Changing a nanobody against gamma-crystallin B

Our target was gamma-crystallin B, a structural protein of the eye lens in jawed vertebrates. The site on it was made mostly of loops, with some strand and helix, and it mixed charged side chains with aromatic and other hydrophobic ones.

Here is the target sequence: MGKITFFEDRSFQGRCYECSSDCPNLQTYFSRCNSVRVDSGCWMLYERPNYQGHQYFLRRGEYPDYQQWMGFSDSIRSCCLIPQHSGTYRMRIYEKDDFRGQMSEITDDCLSLQDRFHFSEIHSLNVMEGCWVLYEMPSYRGRQYLLRPGEYRRYLDWGAANAKVGSFRRVMDFY

And here is the starting binder, a nanobody of 113 residues: QVQLQESGGGLVQAGGSLRLSCAASGNTYILDLMGWYRQAPGKEREFVAAISRGGTTDYADSVKGRFTISRDNAKNTVYLQMNSLKPEDTAVYYCASLDFPYWGQGTQVTVSS

In silico complex, binder last:
Amino acid sequence: MGKITFFEDRSFQGRCYECSSDCPNLQTYFSRCNSVRVDSGCWMLYERPNYQGHQYFLRRGEYPDYQQWMGFSDSIRSCCLIPQHSGTYRMRIYEKDDFRGQMSEITDDCLSLQDRFHFSEIHSLNVMEGCWVLYEMPSYRGRQYLLRPGEYRRYLDWGAANAKVGSFRRVMDFY
Amino acid sequence: QVQLQESGGGLVQAGGSLRLSCAASGNTYILDLMGWYRQAPGKEREFVAAISRGGTTDYADSVKGRFTISRDNAKNTVYLQMNSLKPEDTAVYYCASLDFPYWGQGTQVTVSS
Repeated sequence: MGKITFFEDRSFQGRCYECSSDCPNLQTYFSRCNSVRVDSGCWMLYERPNYQGHQYFLRRGEYPDYQQWMGFSDSIRSCCLIPQHSGTYRMRIYEKDDFRGQMSEITDDCLSLQDRFHFSEIHSLNVMEGCWVLYEMPSYRGRQYLLRPGEYRRYLDWGAANAKVGSFRRVMDFY
Repeated sequence: QVQLQESGGGLVQAGGSLRLSCAASGNTYILDLMGWYRQAPGKEREFVAAISRGGTTDYADSVKGRFTISRDNAKNTVYLQMNSLKPEDTAVYYCASLDFPYWGQGTQVTVSS
């Protein structure tokens, strides 16, 4: 179980609502989200109900405004608790759709795809162990996409509008 | 808890230089990717530069060649050397962890024409 508290106003003010697990629809509990406190677990927040729209990865800590999770607005309508994983992390990334083309095996975080692999696009991937977050830009910036174990045969399968990937990291709880 | 404290801001003429410092204290063992953001009045906070514990750097295009980020891991301190400053560099500069939600209070940099 995790613990996350949503606040309607900045700096942890106003109406609040606490979750301990996945919530597919937050609309009935608040109308806007301008600050968040994560007391335990790693979470993915979603702009729209049912885990749709922009995705925002949050670790344990305090987020006094939505820019702190790189949010585009105060719209948060669903959330999920990312499964805690101990042990090895593994995924394979592919140059082309459907696991075709050049393959790279990944076991650790990557700050810049361009610097490490000399490319900036991923068209398919297979997550074998652990959860990961993909980022559109280097240094964990830009659009964010949660990857759970499983097959992603096209970038649409992780919710992206294009194949651009600048960085990625493992979902690890350091507390 | 981690606390981040910026210093070194101030008023400088265009073309001048400033060096910002960010001292990290508390449970700093968990910090890897550190960096700087800035926010001008009425604008969104924007990325400036980042540096990993291993020394890998990343810069916004608007500051490449003029700003240099560095760090002293023994002192848990990150630095931003800002050269060839322009009036558009005027902003509050925030030290931040890009791994965790830790932010400093900000330091004002004002570049006069």

Residues are numbered sequentially along each chain, with no antibody numbering scheme. Every structure and effect on binding here is a model's estimate, and none was measured. A script chose the changes, and each mutant was compared with its parent, the best design up to that point.

We began with L33P, in the binder's CDR1, where the leucine rested against target L111, S139 and Y140. Predicted binding by this mutant surpassed that of the parent. The proline kept L111 and Y140 but let go of S139, while binder I30, F47 and T56 picked up contacts with target F174, S139 and L111, respectively. A more compact side chain may have let the surrounding surface settle closer. L33P was carried forward.

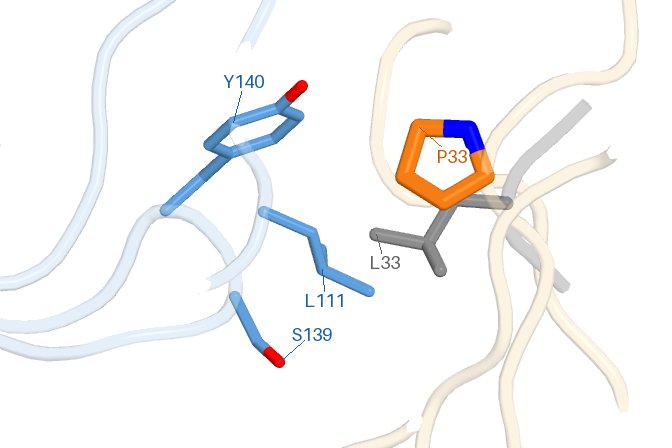
L33P beside target L111, S139 and Y140, with the old side chain in gray, the new one in orange and the target's residues in blue. Dashes in these pictures mark polar contacts in a single prediction; the text counts only contacts that most of the models share.

Next came Y102F, in CDR3, at a tyrosine with no lasting contact with the target. The change was predicted to be about neutral for binding. The phenylalanine made no lasting contact either, so the hydroxyl apparently mattered little in this parent. The tyrosine stayed.

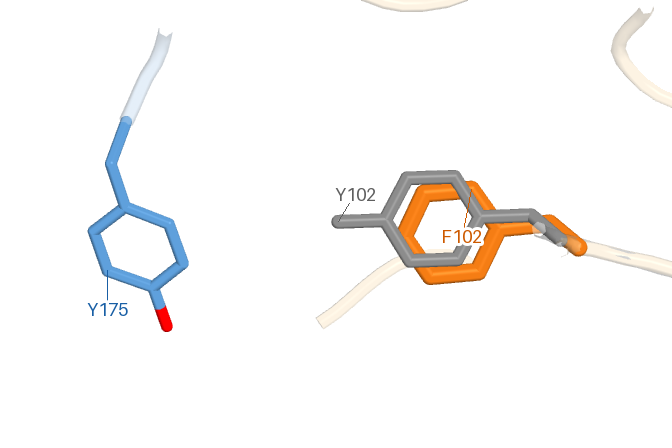
Y102F, shown with target Y175.

D58N changed a CDR2 aspartate that lay against target P138, hydrogen-bonded to S139 and formed a salt bridge with R141. Here the modelled binding got much worse, and the model could no longer place the nanobody with confidence. Asparagine has nearly the shape of aspartate and can still form hydrogen bonds, but it has no charge. That pointed to the pairing with R141 as the likely loss.

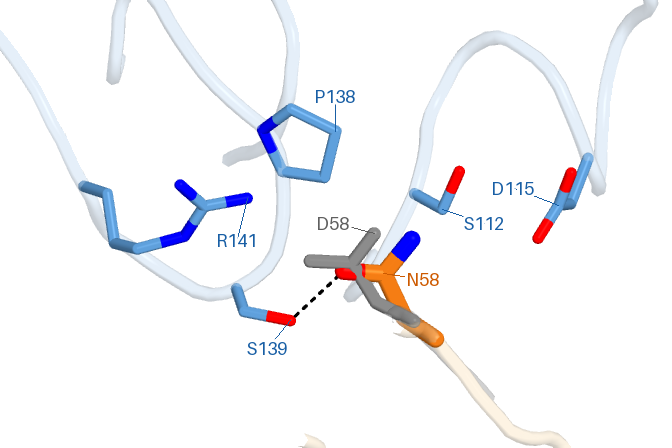
D58N among target S112, D115, P138, S139 and R141.

In CDR3, L98F replaced a leucine that touched target S139. According to the model, it appeared to compromise binding severely. No reliable pose emerged, so there were no new contacts to inspect. Both residues are hydrophobic, which suggested that the trouble lay in the size or shape of the ring.

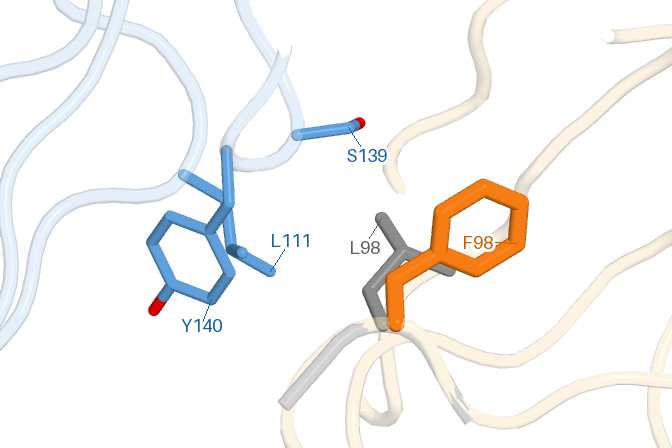
L98F with target L111, S139 and Y140.

The same leucine, still against target S139, was then altered by L98H. The binder's predicted grip was greatly loosened, and again its placement was uncertain. Histidine is smaller and more polar than phenylalanine, but it too is flat and rigid, and may have fitted poorly where a leucine sat.

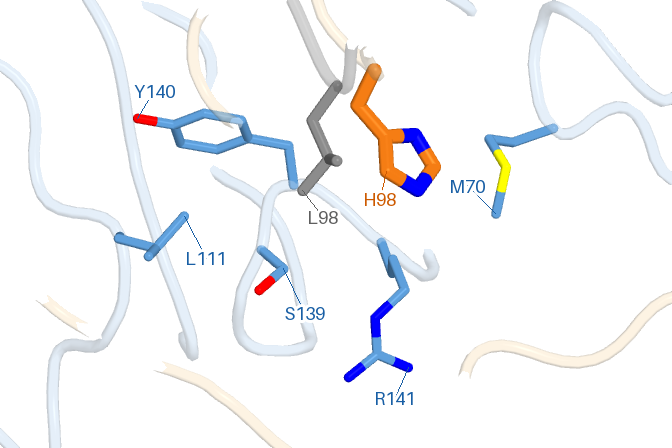
L98H with target M70, L111, S139, Y140 and R141.

P101R took out a CDR3 proline that lay along target G61, E62 and Y63. Computed binding by this mutant trailed far behind that of the parent, and no convincing complex was found. One might have expected arginine to pair with E62. But the proline probably held the loop in shape and offered a compact surface to that strand, and a long, flexible cation would do neither.

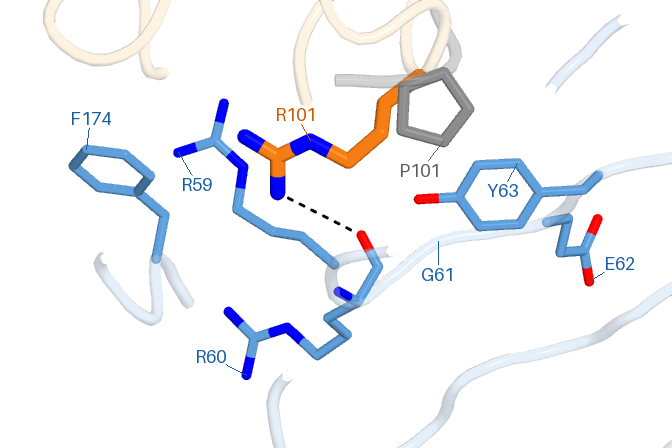
P101R near target R59, R60, G61, E62, Y63 and F174.

One position back, F100Y added a hydroxyl to a ring that packed against target R59 and F174. The change was predicted to help binding a great deal. The tyrosine kept those partners, reached Y175, and hydrogen-bonded to D173 and to the backbone of F174. Binder D99 lost its packing and backbone hydrogen bond with target R169, apparently an affordable price. The likely lesson was that a ring already well seated could gain from a polar tip with partners within reach. This mutant became the parent.

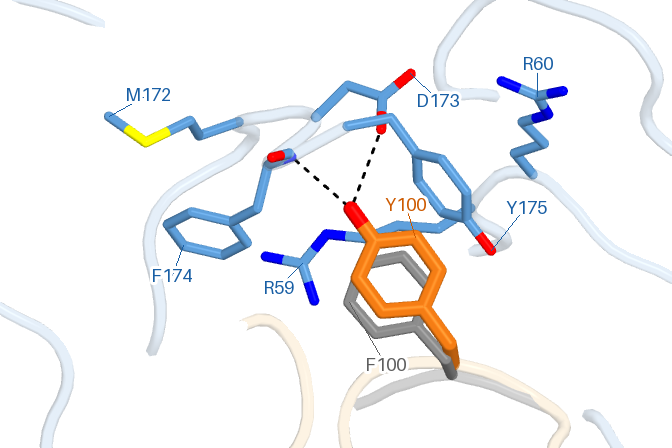
F100Y with target R59, R60, M172, D173, F174 and Y175.

Then came L98Y. In this parent the leucine touched target S139 and Y140, and its backbone hydrogen-bonded to R169. With tyrosine there, expected binding got far worse, and the model settled on no trustworthy pose. Phenylalanine, histidine and tyrosine had now fared alike, suggesting that this spot could not take an aromatic ring, whatever its polarity.

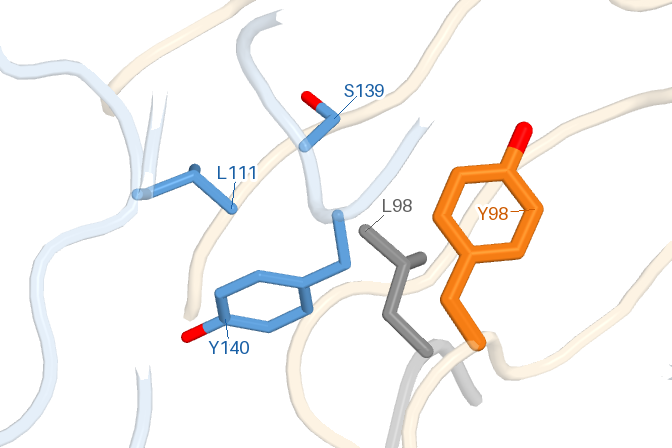
L98Y with target L111, S139 and Y140.

I30R changed a CDR1 isoleucine that packed on target F174 and Y175. In the prediction, it appeared to weaken binding sharply. The arginine still touched F174, but it lost Y175 and brought its positive charge close to target R59. Binder D99 lost its backbone hydrogen bond to R59, and binder Y100 lost its hydrogen bonds to D173 and F174. Repulsion between the arginines plausibly disturbed that whole corner of the interface.

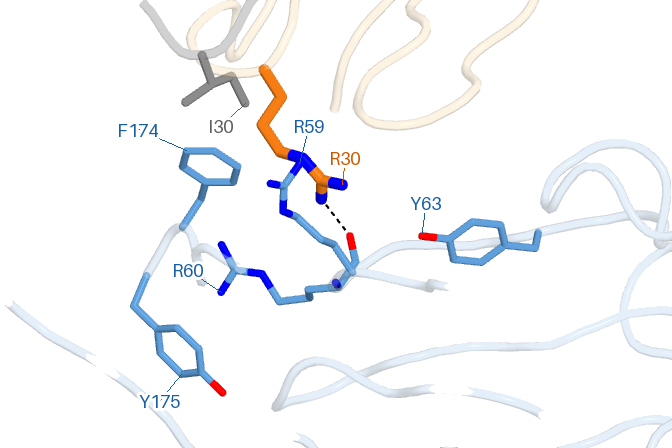
I30R with target R59, R60, Y63, F174 and Y175.

The binder was next altered by S52I, at a CDR2 serine that only grazed target L111. Its modelled grip was loosened considerably. The isoleucine did pack against L111, and binder D99 gained contact with target R59, but binder T56 came away from target L111 and D115. A side chain that branches so near the backbone may have been awkward in this loop, although the contacts alone did not settle the cause.

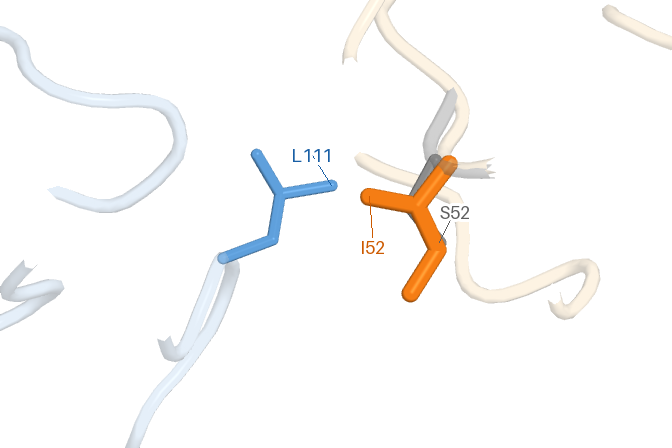
S52I beside target L111.

D58G removed the side chain that met target P138, S139 and R141. Predicted binding fell far short of the parent's, with no dependable placement of the nanobody. Both replacements for D58 had given up its negative charge, which strengthened the case that the salt bridge to R141 was an anchor.

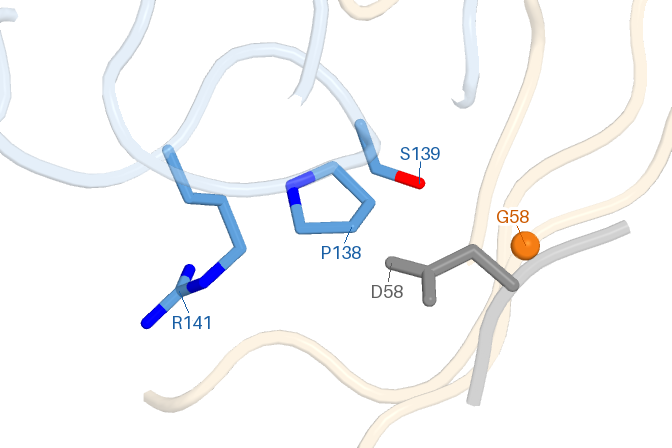
D58G with target P138, S139 and R141.

D32N/G54D changed CDR1 and CDR2 together, at positions where neither old residue held a steady contact. The pair was predicted to help binding. Binder D54 formed a salt bridge with target R116, binder S52 now packed on target L111, and N32 still had no regular partner. The new charge pair offered one explanation, and removing the charge at binder position 32 offered another. Neither change was tested alone, so the credit stayed with the pair, and both were carried forward.

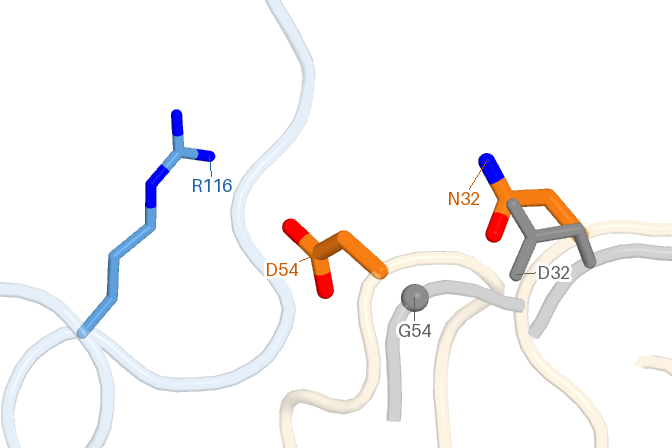
The D32N/G54D mutant, shown with target R116.

D54G/Y100F restored two starting residues. Binder D54 had been paired with target R116, while Y100 had packed on R59, R60, F174 and Y175 and hydrogen-bonded to D173 and the F174 backbone. With these changes, computed binding got much worse. The salt bridge and the hydrogen bonds vanished, and the phenylalanine touched only R59 and F174. Binder A50 also left target L111, though binder Y37 gained contact with M70. This fitted the earlier value of the tyrosine, but the loss could not be divided between the changes.

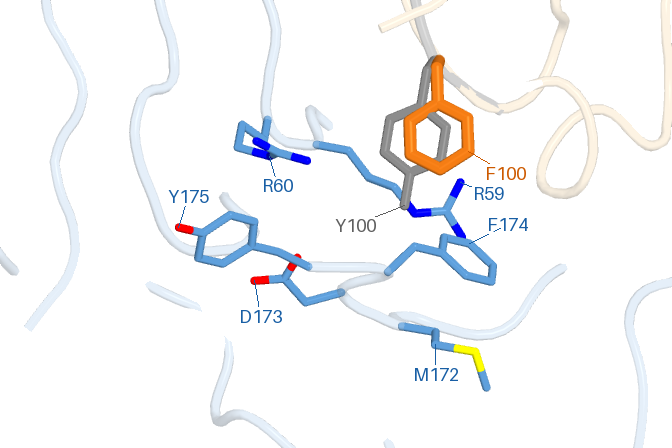
Y100F, from the D54G/Y100F mutant, with target R59, R60, M172, D173, F174 and Y175.

S52G removed the serine side chain, which in this parent rested on target L111. By the model's account, it appeared to be roughly neutral for binding. The glycine only brushed L111, binder A50 lost its contact there, and the salt bridge from binder D54 to target R116 disappeared. So neither the serine nor that bridge seemed indispensable. The parent was retained.

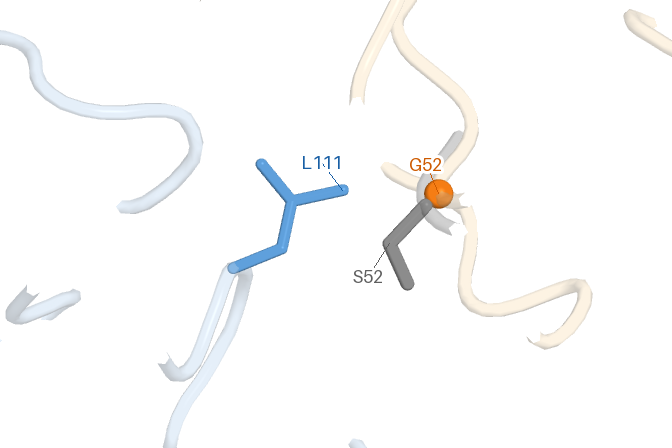
S52G beside target L111.

Back in CDR1, the binder was altered by P33A, where the proline packed on target L111 and Y140. Its predicted grip was thereby tightened. Yet the alanine made only glancing contact with those residues, and binder D99 lost a salt bridge with target R169, so the contacts did not explain the gain. From leucine to proline to alanine, each step down in size had been favored, perhaps because it left more room for neighbors. P33A joined the parent.

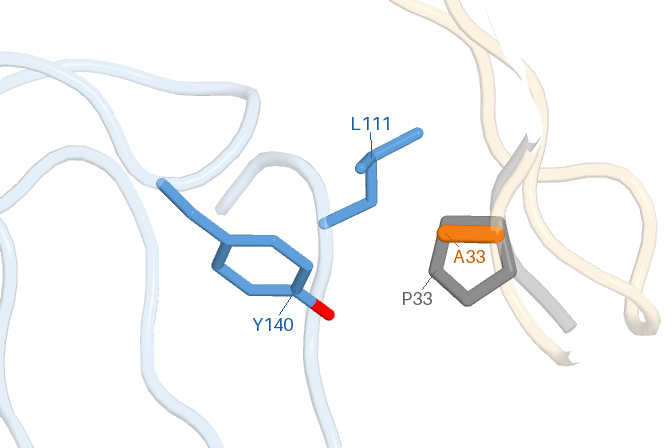
P33A with target L111 and Y140.

S52Q put a longer polar side chain in place of the serine that touched target L111. Modelled binding resembled that of the parent, which stayed in place. The glutamine packed on L111 and hydrogen-bonded to target Y140 and the backbone of D109. Binder N32 also bonded to D109, and binder D99 regained its bridge to target R169 and touched F174, while binder T56 lost L111 and D115. Gains and losses may have cancelled. Since isoleucine had cost the same T56 contacts, neither that loss nor size alone seemed to account for the S52I result.

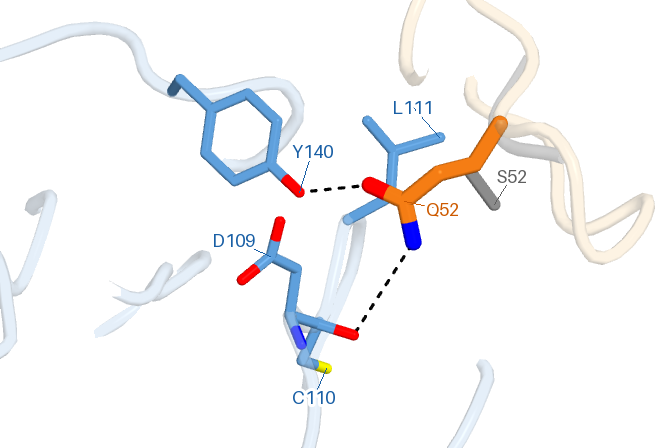
S52Q with target D109, C110, L111 and Y140.

S52A took just the hydroxyl from that serine beside target L111. The change was predicted to be essentially neutral for binding, and the serine was kept. Alanine packed on L111 as serine had, so the hydroxyl appeared to contribute little.

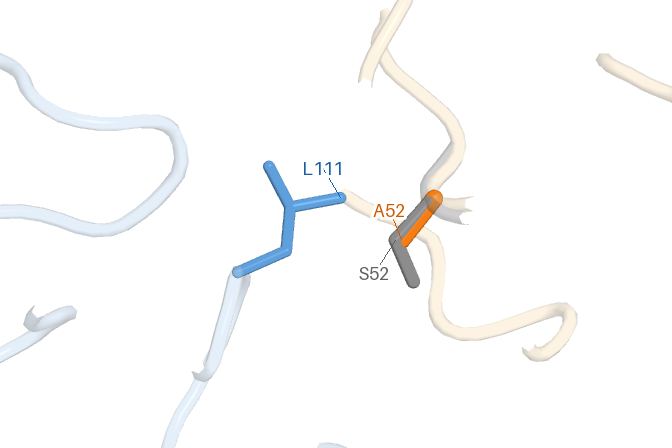
S52A beside target L111.

The best design overall carried D32N/L33A/G54D/F100Y. It was predicted to bind far better than the starting nanobody, with a confidently modelled interface.

Its sequence was: QVQLQESGGGLVQAGGSLRLSCAASGNTYILNAMGWYRQAPGKEREFVAAISRDGTTDYADSVKGRFTISRDNAKNTVYLQMNSLKPEDTAVYYCASLDYPYWGQGTQVTVSS

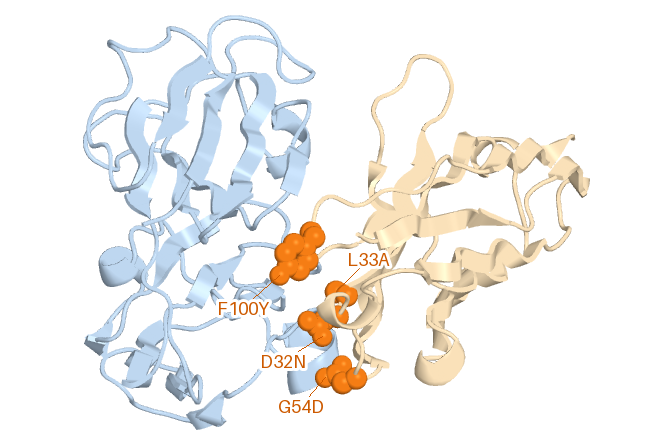
The final complex, with the target in pale blue, the binder in pale orange and the side chains that differ from the start as orange spheres.

So what did this target want from a binder? The predictions favored an interface carried by CDR3 and by an acidic residue in CDR2. At binder position 100 they favored tyrosine, with its ring against target R59 and F174 and hydrogen bonds to D173 and the F174 backbone. Around it they favored leucine at 98 against target S139 and Y140, proline at 101 along target G61 to Y63, and hydrophobic isoleucine at 30 against target F174 and Y175. At binder position 58 they favored aspartate, facing target S139 and R141.

Position 33 of the binder did best with a small side chain. N32 and D54 were favored as a pair, although in the final model N32 touched target F174 and the D54 salt bridge was not a steady feature. Position 52 tolerated glycine, alanine, serine and glutamine. What the predictions advised against was an aromatic ring at 98, losing the charge at 58, arginine at 30 or 101, and isoleucine at 52.